# Mutating a minibinder against holo-[acyl-carrier-protein] synthase

The target was holo-[acyl-carrier-protein] synthase from *Caldicellulosiruptor bescii*.

Target sequence: MIFNIGIDVVEVDRFKDMKRFDEFLKRVFTSCELEYIKQKRYNPETIAGYFAAKEAVAKALSTGVVFCFKDIEIQKGKTGCPMVKLYNRAEALCFELGIKNIVVSISHQKSVAVAVAIAEK

Starting minibinder: GRRLSEEDEEYVEELVEELRSFSPEVRRAVLRRVRRRAEALEREGEQAHYAFFFGAFSSRLSLRVKSFYYFVIVLSPEVLRELIERGERLQ

Here is the predicted structure of the unmutated complex.
């Protein structure tokens, strides 16, 4: 059963020539995510896609509850598809709401990244 | 407020200009949210939760408000307080 859907669109250009870029990355992304972003040589499309995915997941869980960015981690699955790992407050919220799975899909072009997240009971 | 570094000063000046472009109602809402962020950081440090509500994507003003929130994510509480002070003077 679908609990909710979150969709987010992020402009890729936000991550080109961004001021305080390193501080932003460290505040938003987990070590695992940063390792992948580094592997992709900080490609703005990759960063925008991961950011959009984190926001889409937050929207899919949205009941007015606040999260840390790092409570939602986007991982590469074995097939290369994105996977979602939750921590702390986001994980607790899923337990309270009976959410058993969150799936995410990311698509991007040169100018925008789009992410969709579906939370399932 | 206390004196900012040159980098912080330039960044705050850019953000103040962005605030100036918002309507008074939007500016007040944004400043209220930024104040909550500063307070959370002062209380909880880097583990502070943040509550950025995702706005509508149907207008350029809404998109700019969303972008503004992303720009303040990196700011220390001291810099956020200075931004708030200057932003409130626009009211």
């Amino acid at each position: 059963m679908i609990f909710n859907i979150g969709i987010d669109v992020v402009e890729v250009d936000r991550f080109k020539d961004m001021k305080r870029f390193d501080e932003f990355l460290k505040r938003v992304f987990t070590s695992c995510e940063l390792e992948y972003i580094k592997q992709k040589r900080y490609n703005p499309e990759t960063i925008a896609g991961y950011f959009a995915a984190k926001e889409a997941v937050a929207k899919a869980l949205s009941t007015g509850v606040v999260f840390c960015f790092k409570d939602i981690e986007i991982q590469k699955g074995k097939t290369g598809c994105p996977m979602v790992k939750l921590y702390n407050r986001a994980e607790a919220l899923c337990f309270e709401l009976g959410i058993k799975n969150i799936v995410v899909s990311i698509s991007h072009q040169k100018s925008v990244a789009v992410a969709v997240a579906i939370a399932e009971k | 407020g206390r004196r900012l570094s040159e980098e912080d000063e330039e960044y705050v000046e850019e953000l103040v200009e962005e605030l100036r472009s918002f309507s008074p109602e939007v500016r007040r809402a944004v400043l209220r949210r930024v104040r909550r962020r500063a307070e959370a950081l002062e209380r909880e440090g880097e583990q502070a939760h943040y509550a950025f509500f995702f706005g509508a994507f149907s207008s350029r003003l809404s998109l700019r408000v969303k972008s503004f929130y992303y720009f303040v994510i990196v700011l220390s509480p001291e810099v956020l307080r200075e931004l708030i002070e200057r932003g409130e003077r626009l009211q």

All structures and binding outcomes here were predicted in silico by a model, and none was measured.

## Trial 1: F53L, F71D

Neither F53, in binder helix 3, nor F71, in helix 4, touched the target consistently. Changing them to leucine and aspartate improved the modelled interface, and the variant became the current lead. L53 made no lasting contact, but D71 formed a salt bridge with target R14, the likelier source of the gain.

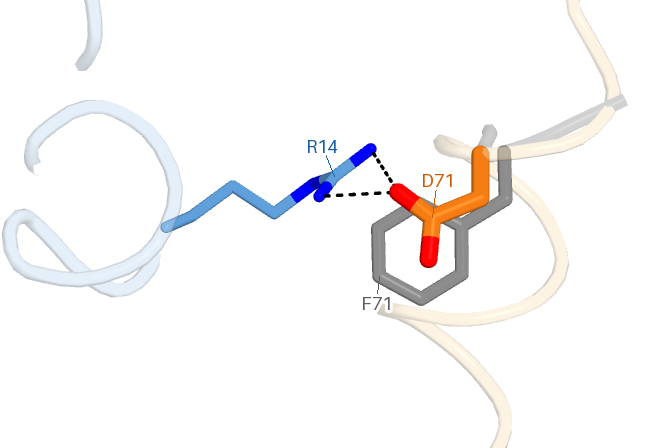
F71D beside target R14, with the old side chain gray, the new one orange and target residues blue. The close-ups each come from a single predicted structure, whose polar contacts are dashed; the text follows the consensus of the predictions, so the two can differ.

## Trial 2: Y11R, L53Y, L63V, L75I

Y11 in helix 1 lay against target K19 and R20, and L63 in helix 4 against target E11. Loop residue L75 grazed target R20 and R27, while L53 had no regular partner. The variant was a far poorer predicted binder and was discarded. It could not be placed reliably, so no contacts explained the loss.

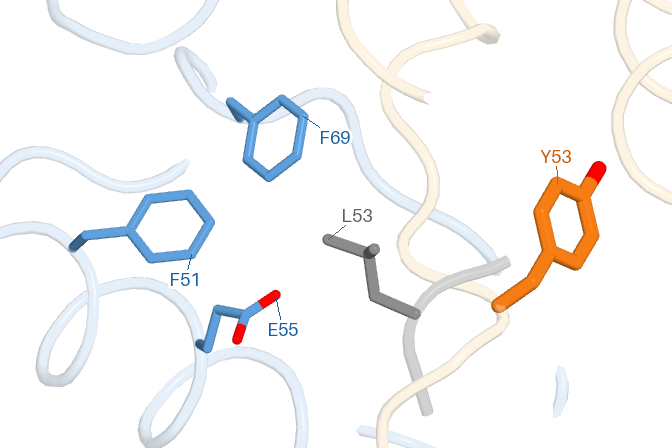
L53Y, overlaid on the earlier design's pose, with target F51, E55 and F69.

## Trial 3: E14D, K66G, D71H, V74P

Binder E14 (helix 1) and D71 formed salt bridges with target K19 and R14, respectively. K66 (helix 4) hydrogen-bonded to the backbone of target V9, and loop residue V74 rested on target R20, E23 and F24. Mutated together, they badly underperformed the current lead in silico. No dependable pose emerged; glycine may have loosened the helix, or proline distorted the loop.

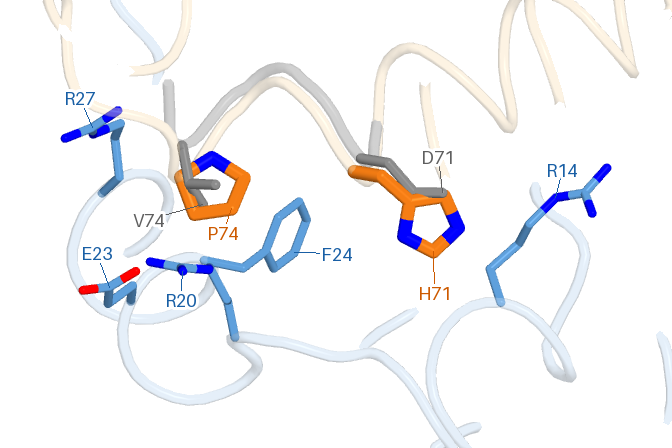
V74P and D71H with target R14, R20, E23, F24 and R27.

## Trial 4: Y50M, F57K, L63R, S67D

In helix 3, Y50 touched target A58, and F57 lay against target D8, E55 and K59. In helix 4, L63 met target E11 and S67 brushed target R14. The result was a better predicted binder, and all four mutations were kept.

The binder shifted, with M50 settling among target E55, A58, F67, C68, F69 and I72. K57 formed salt bridges with target D8 and E55 and took over K66's hydrogen bond to the target V9 backbone. D67 paired with target R14, although R63 brought a like charge near that arginine. Closer charge matching and methionine's flexible fit probably outweighed this repulsion.

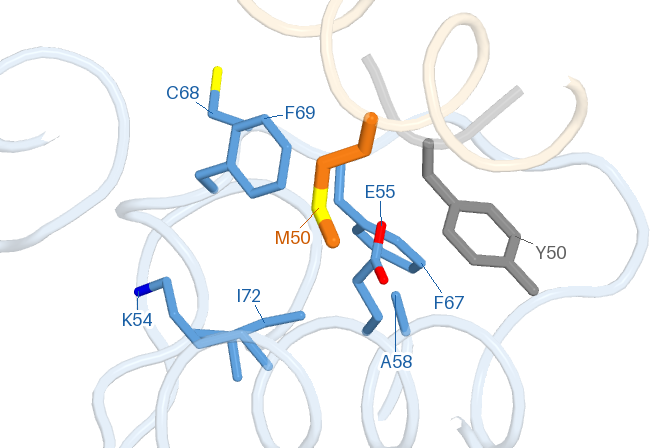
Y50M with target E55, A58, F67, C68, F69 and I72.

## Trial 5: Q47P, L61E

Q47 in helix 3 sat against the target loop of V66, F67 and C68, whereas L61, in a binder loop, had no persistent contact. The modelled interface deteriorated sharply, and the pair was dropped. Without a trustworthy pose, neither mutation could be singled out.

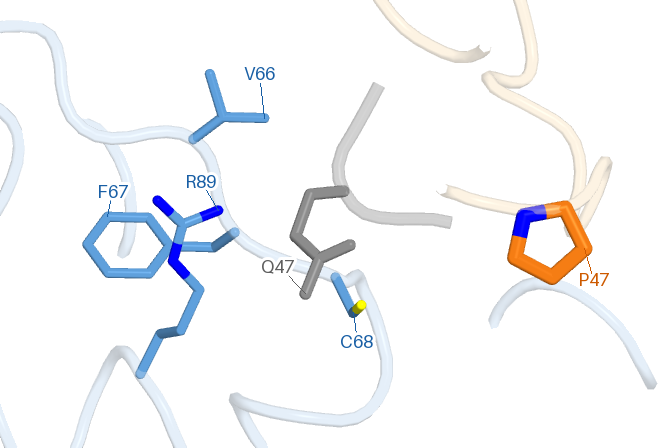
Q47P, overlaid on the earlier design's pose, with target V66, F67, C68 and R89.

## Trial 6: Y11Q, Q47E, M50V, V74M

All four were packing residues: Y11 on target K19 and R20, Q47 on target V66 to C68, M50 around target A58 and F69, and V74 on target R20, E23 and F24. This far poorer predicted binder left the current lead in place. Its position was uncertain, but valine, short and less suited to helices, may have sacrificed methionine's reach.

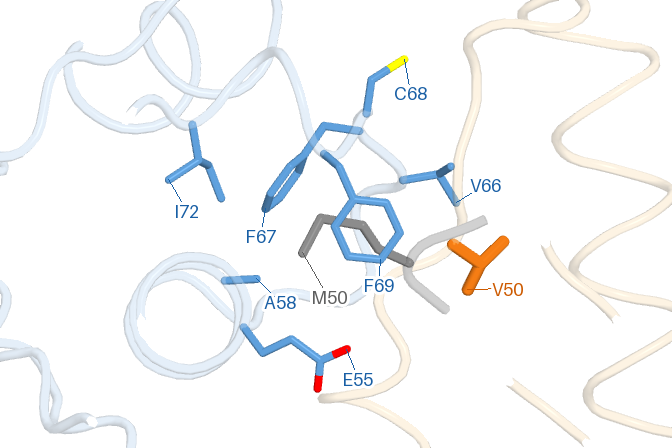
M50V with target residues including A58, F67, F69 and I72.

## Trial 7: H49F

H49 in helix 3 touched target R27 and F69 and hydrogen-bonded to the arginine. Phenylalanine underperformed in silico and was set aside. It kept both packing partners but lost the hydrogen bond, apparently without compensation in this setting. A backbone hydrogen bond to target R27 also moved from binder I73 to V74.

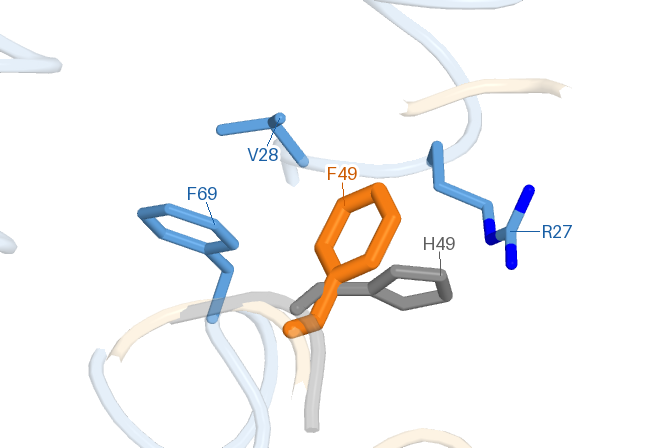
H49F with target R27, V28 and F69.

## Trial 8: D71W

In the current lead, D71 formed a salt bridge with target K19. With tryptophan there, the modelled interface deteriorated, so aspartate stayed. W71 lay against the lysine without pairing its charge, and binder E7 lost a backbone hydrogen bond to target R20. Charge appeared more useful here than bulk.

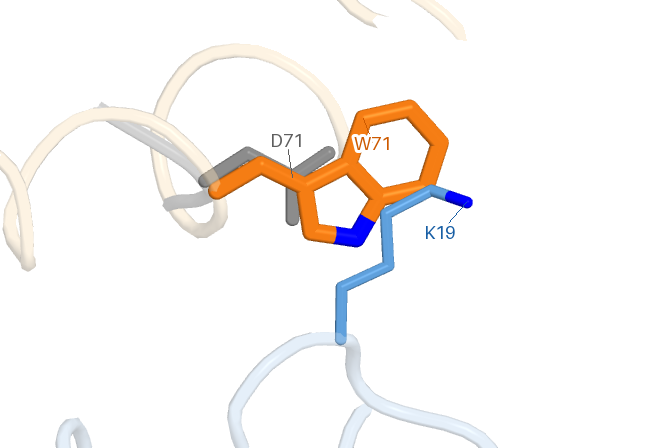
D71W with target K19.

## Trial 9: S21G, Q47P, H49F, I73S

S21 in helix 1 had no regular partner, Q47 met target V66 to C68, and H49 met target R27 and F69. I73 in helix 4 touched target F24 and made a backbone hydrogen bond to target R27. The combination outperformed the current lead in silico and replaced it.

P47 kept the loop contacts, and F49 now reached target F24 and V28 as well as R27 and F69. S73 only skimmed the target, and G21 remained uninvolved. Binder E18 gained a salt bridge with target K19, and L53 reached target F24. Shrinking residue 73 may have let F49 settle deeper, which would explain why H49F alone had fared differently. Proline was tolerated here, casting suspicion on L61E in trial 5.

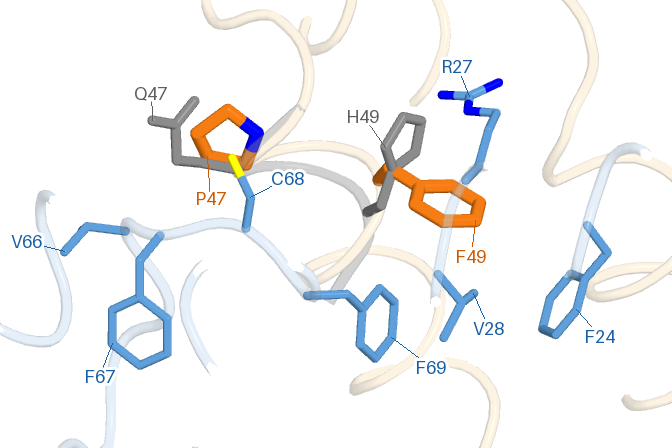
Q47P and H49F with target F24, R27, V28 and V66 to F69.

## Trial 10: M50Y, Y70D

M50 contacted target A58, F67 and F69, while Y70 in helix 4 nestled among target R14, M18, F24 and F51. The double mutant, a much poorer predicted binder, was rejected. Y50 missed target F67, and D70 paired with target R14 but lost F24 and F51. Binder D67 and D71 also lost salt bridges, perhaps because three acids crowded together.

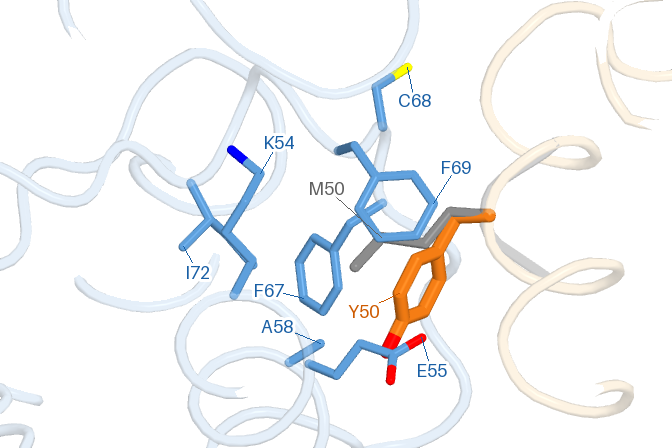
M50Y with target residues including A58, F67 and F69.

## Trial 11: E7Y, D8R, P47L, K66V

In helix 1, binder E7 and D8 held target R20 through a backbone hydrogen bond and a salt bridge, respectively. P47 lay on target V66 to C68, and K66 grazed target R14. The modelled interface deteriorated greatly, and nothing was kept. Y7 and R8 lost hold of the target, L47 exchanged target C68 for R89, and V66 of the binder stayed peripheral. Reversing the charge facing target R20 plausibly contributed.

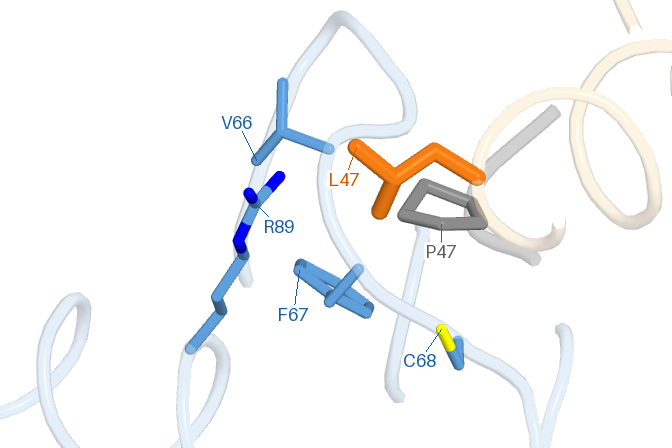
P47L with target V66, F67, C68 and R89.

## Trial 12: Y70E

Only Y70 changed, its ring having contacted target R14, M18, F24 and F51. Glutamate underperformed by a wide margin in silico, so tyrosine remained. No reliable pose was found. This largely hydrophobic site probably suited a ring much more than a carboxylate, despite the nearby arginine.

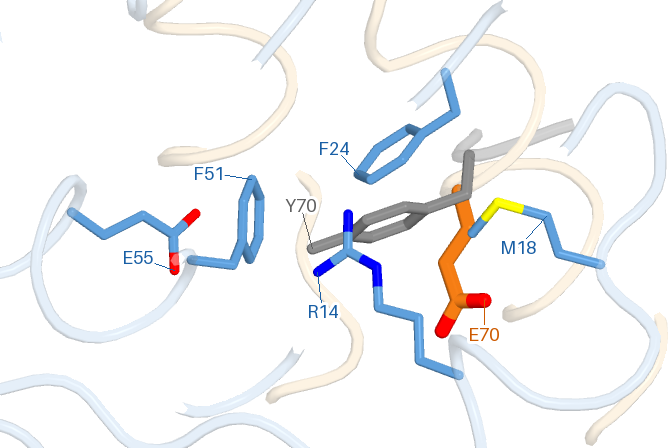
Y70E with target R14, M18, F24, F51 and E55.

## Trial 13: L41R, Y70E

The same Y70 mutation was joined by one at L41 in helix 2, which lightly touched target R27. Again the variant was a far poorer predicted binder, and the current lead stood. It had no convincing placement, and arginine evidently could not make up for the missing ring.

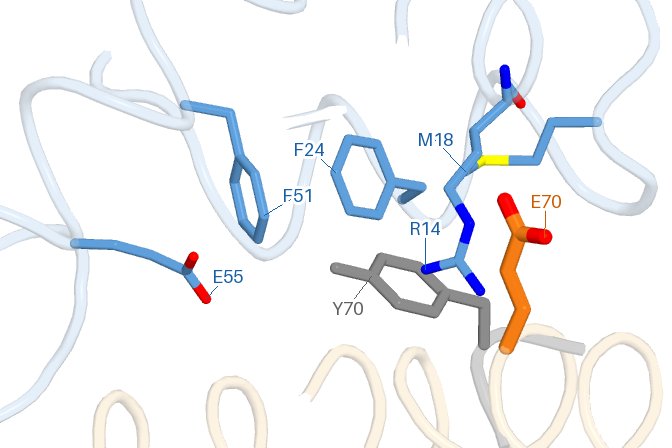
Y70E of the double mutant with target R14, M18, F24, F51 and E55.

## Trial 14: R37F

R37 in helix 2 held its positive charge close to target R27. Phenylalanine improved the modelled interface and was adopted. F37 made no sustained contact, and binder K57 even lost its hydrogen bond to the target V9 backbone, so relief of repulsion was the likely benefit.

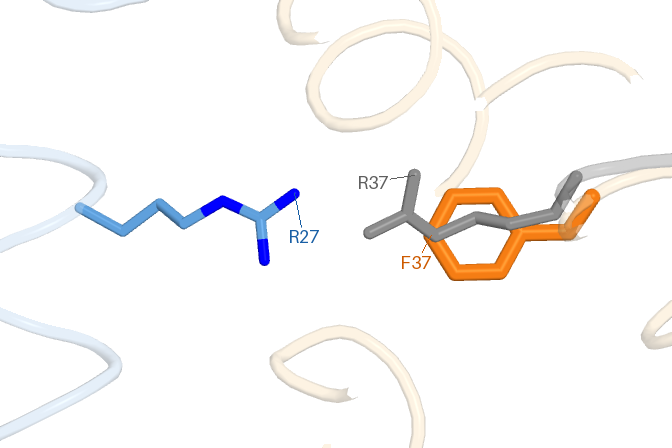
R37F with target R27.

## Trial 15: Y11L, K57F

Y11 leaned on target K19 and R20, and K57 bridged target D8 and E55. In silico, the pair underperformed the current lead and was not retained. L11 preserved both contacts, whereas F57 traded its salt bridges for packing against target F51, probably the costlier change.

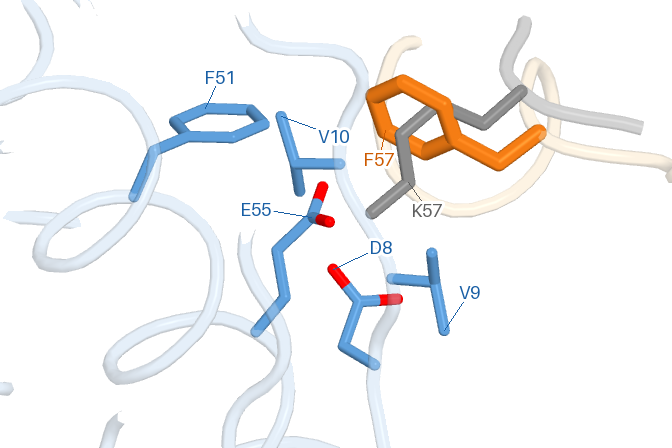
K57F with target D8, V9, V10, F51 and E55.

## Trial 16: F49Y, K57M, R63Y, V74H

F49 sat among target F24, R27, V28 and F69, and V74 met target R20, F24 and R27. K57 paired with target D8 and E55, and R63 with target E11. The mutations made a much poorer predicted binder and were discarded.

Y49 lost target F24 and V28, and M57 moved to target R14, F15 and F51. Y63 and H74 hydrogen-bonded to target E11 and E23, respectively. These new contacts apparently could not replace the salt bridges lost at binder positions 8, 18, 57 and 63.

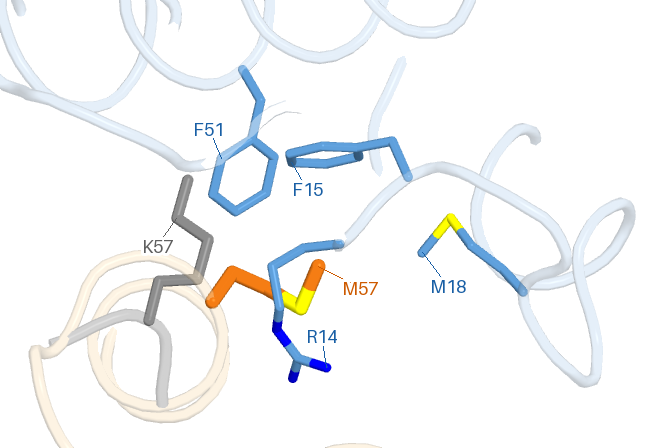
K57M, with the old binder overlaid on the new pose, beside target R14, F15, M18 and F51.

## The final design and what the target favored

The best design came from trial 14. It was a far better predicted binder than the start, with a confidently modelled interface, and carried S21G, R37F, Q47P, H49F, Y50M, F53L, F57K, L63R, S67D, F71D and I73S.

Final sequence: GRRLSEEDEEYVEELVEELRGFSPEVRRAVLRRVRRFAEALEREGEPAFMAFLFGAKSSRLSRRVKDFYYDVSVLSPEVLRELIERGERLQ

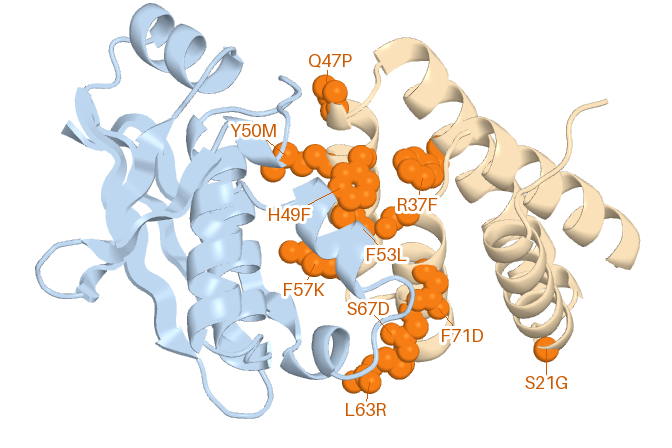
The final complex, with the target pale blue, the binder pale orange and side chains that differ from the start as orange spheres.

The predictions favored a hydrophobic center on binder helices 3 and 4. The clearest case was aromatic Y70 against target M18, F24 and F51. Binder F49, M50 and L53 covered the patch around target F24, A58 and F69, with P47 on the adjoining loop, although these four entered only in combinations.

Around that center, the model preferred complementary charges: binder K57 facing target D8 and E55, R63 facing target E11, and acids at binder positions 8, 18, 67 and 71 facing target R14, K19 and R20. It disfavored an acid at binder position 70, a positive charge at 37 near target R27, and variants that traded the salt bridges at 57 or 71 for hydrophobic bulk.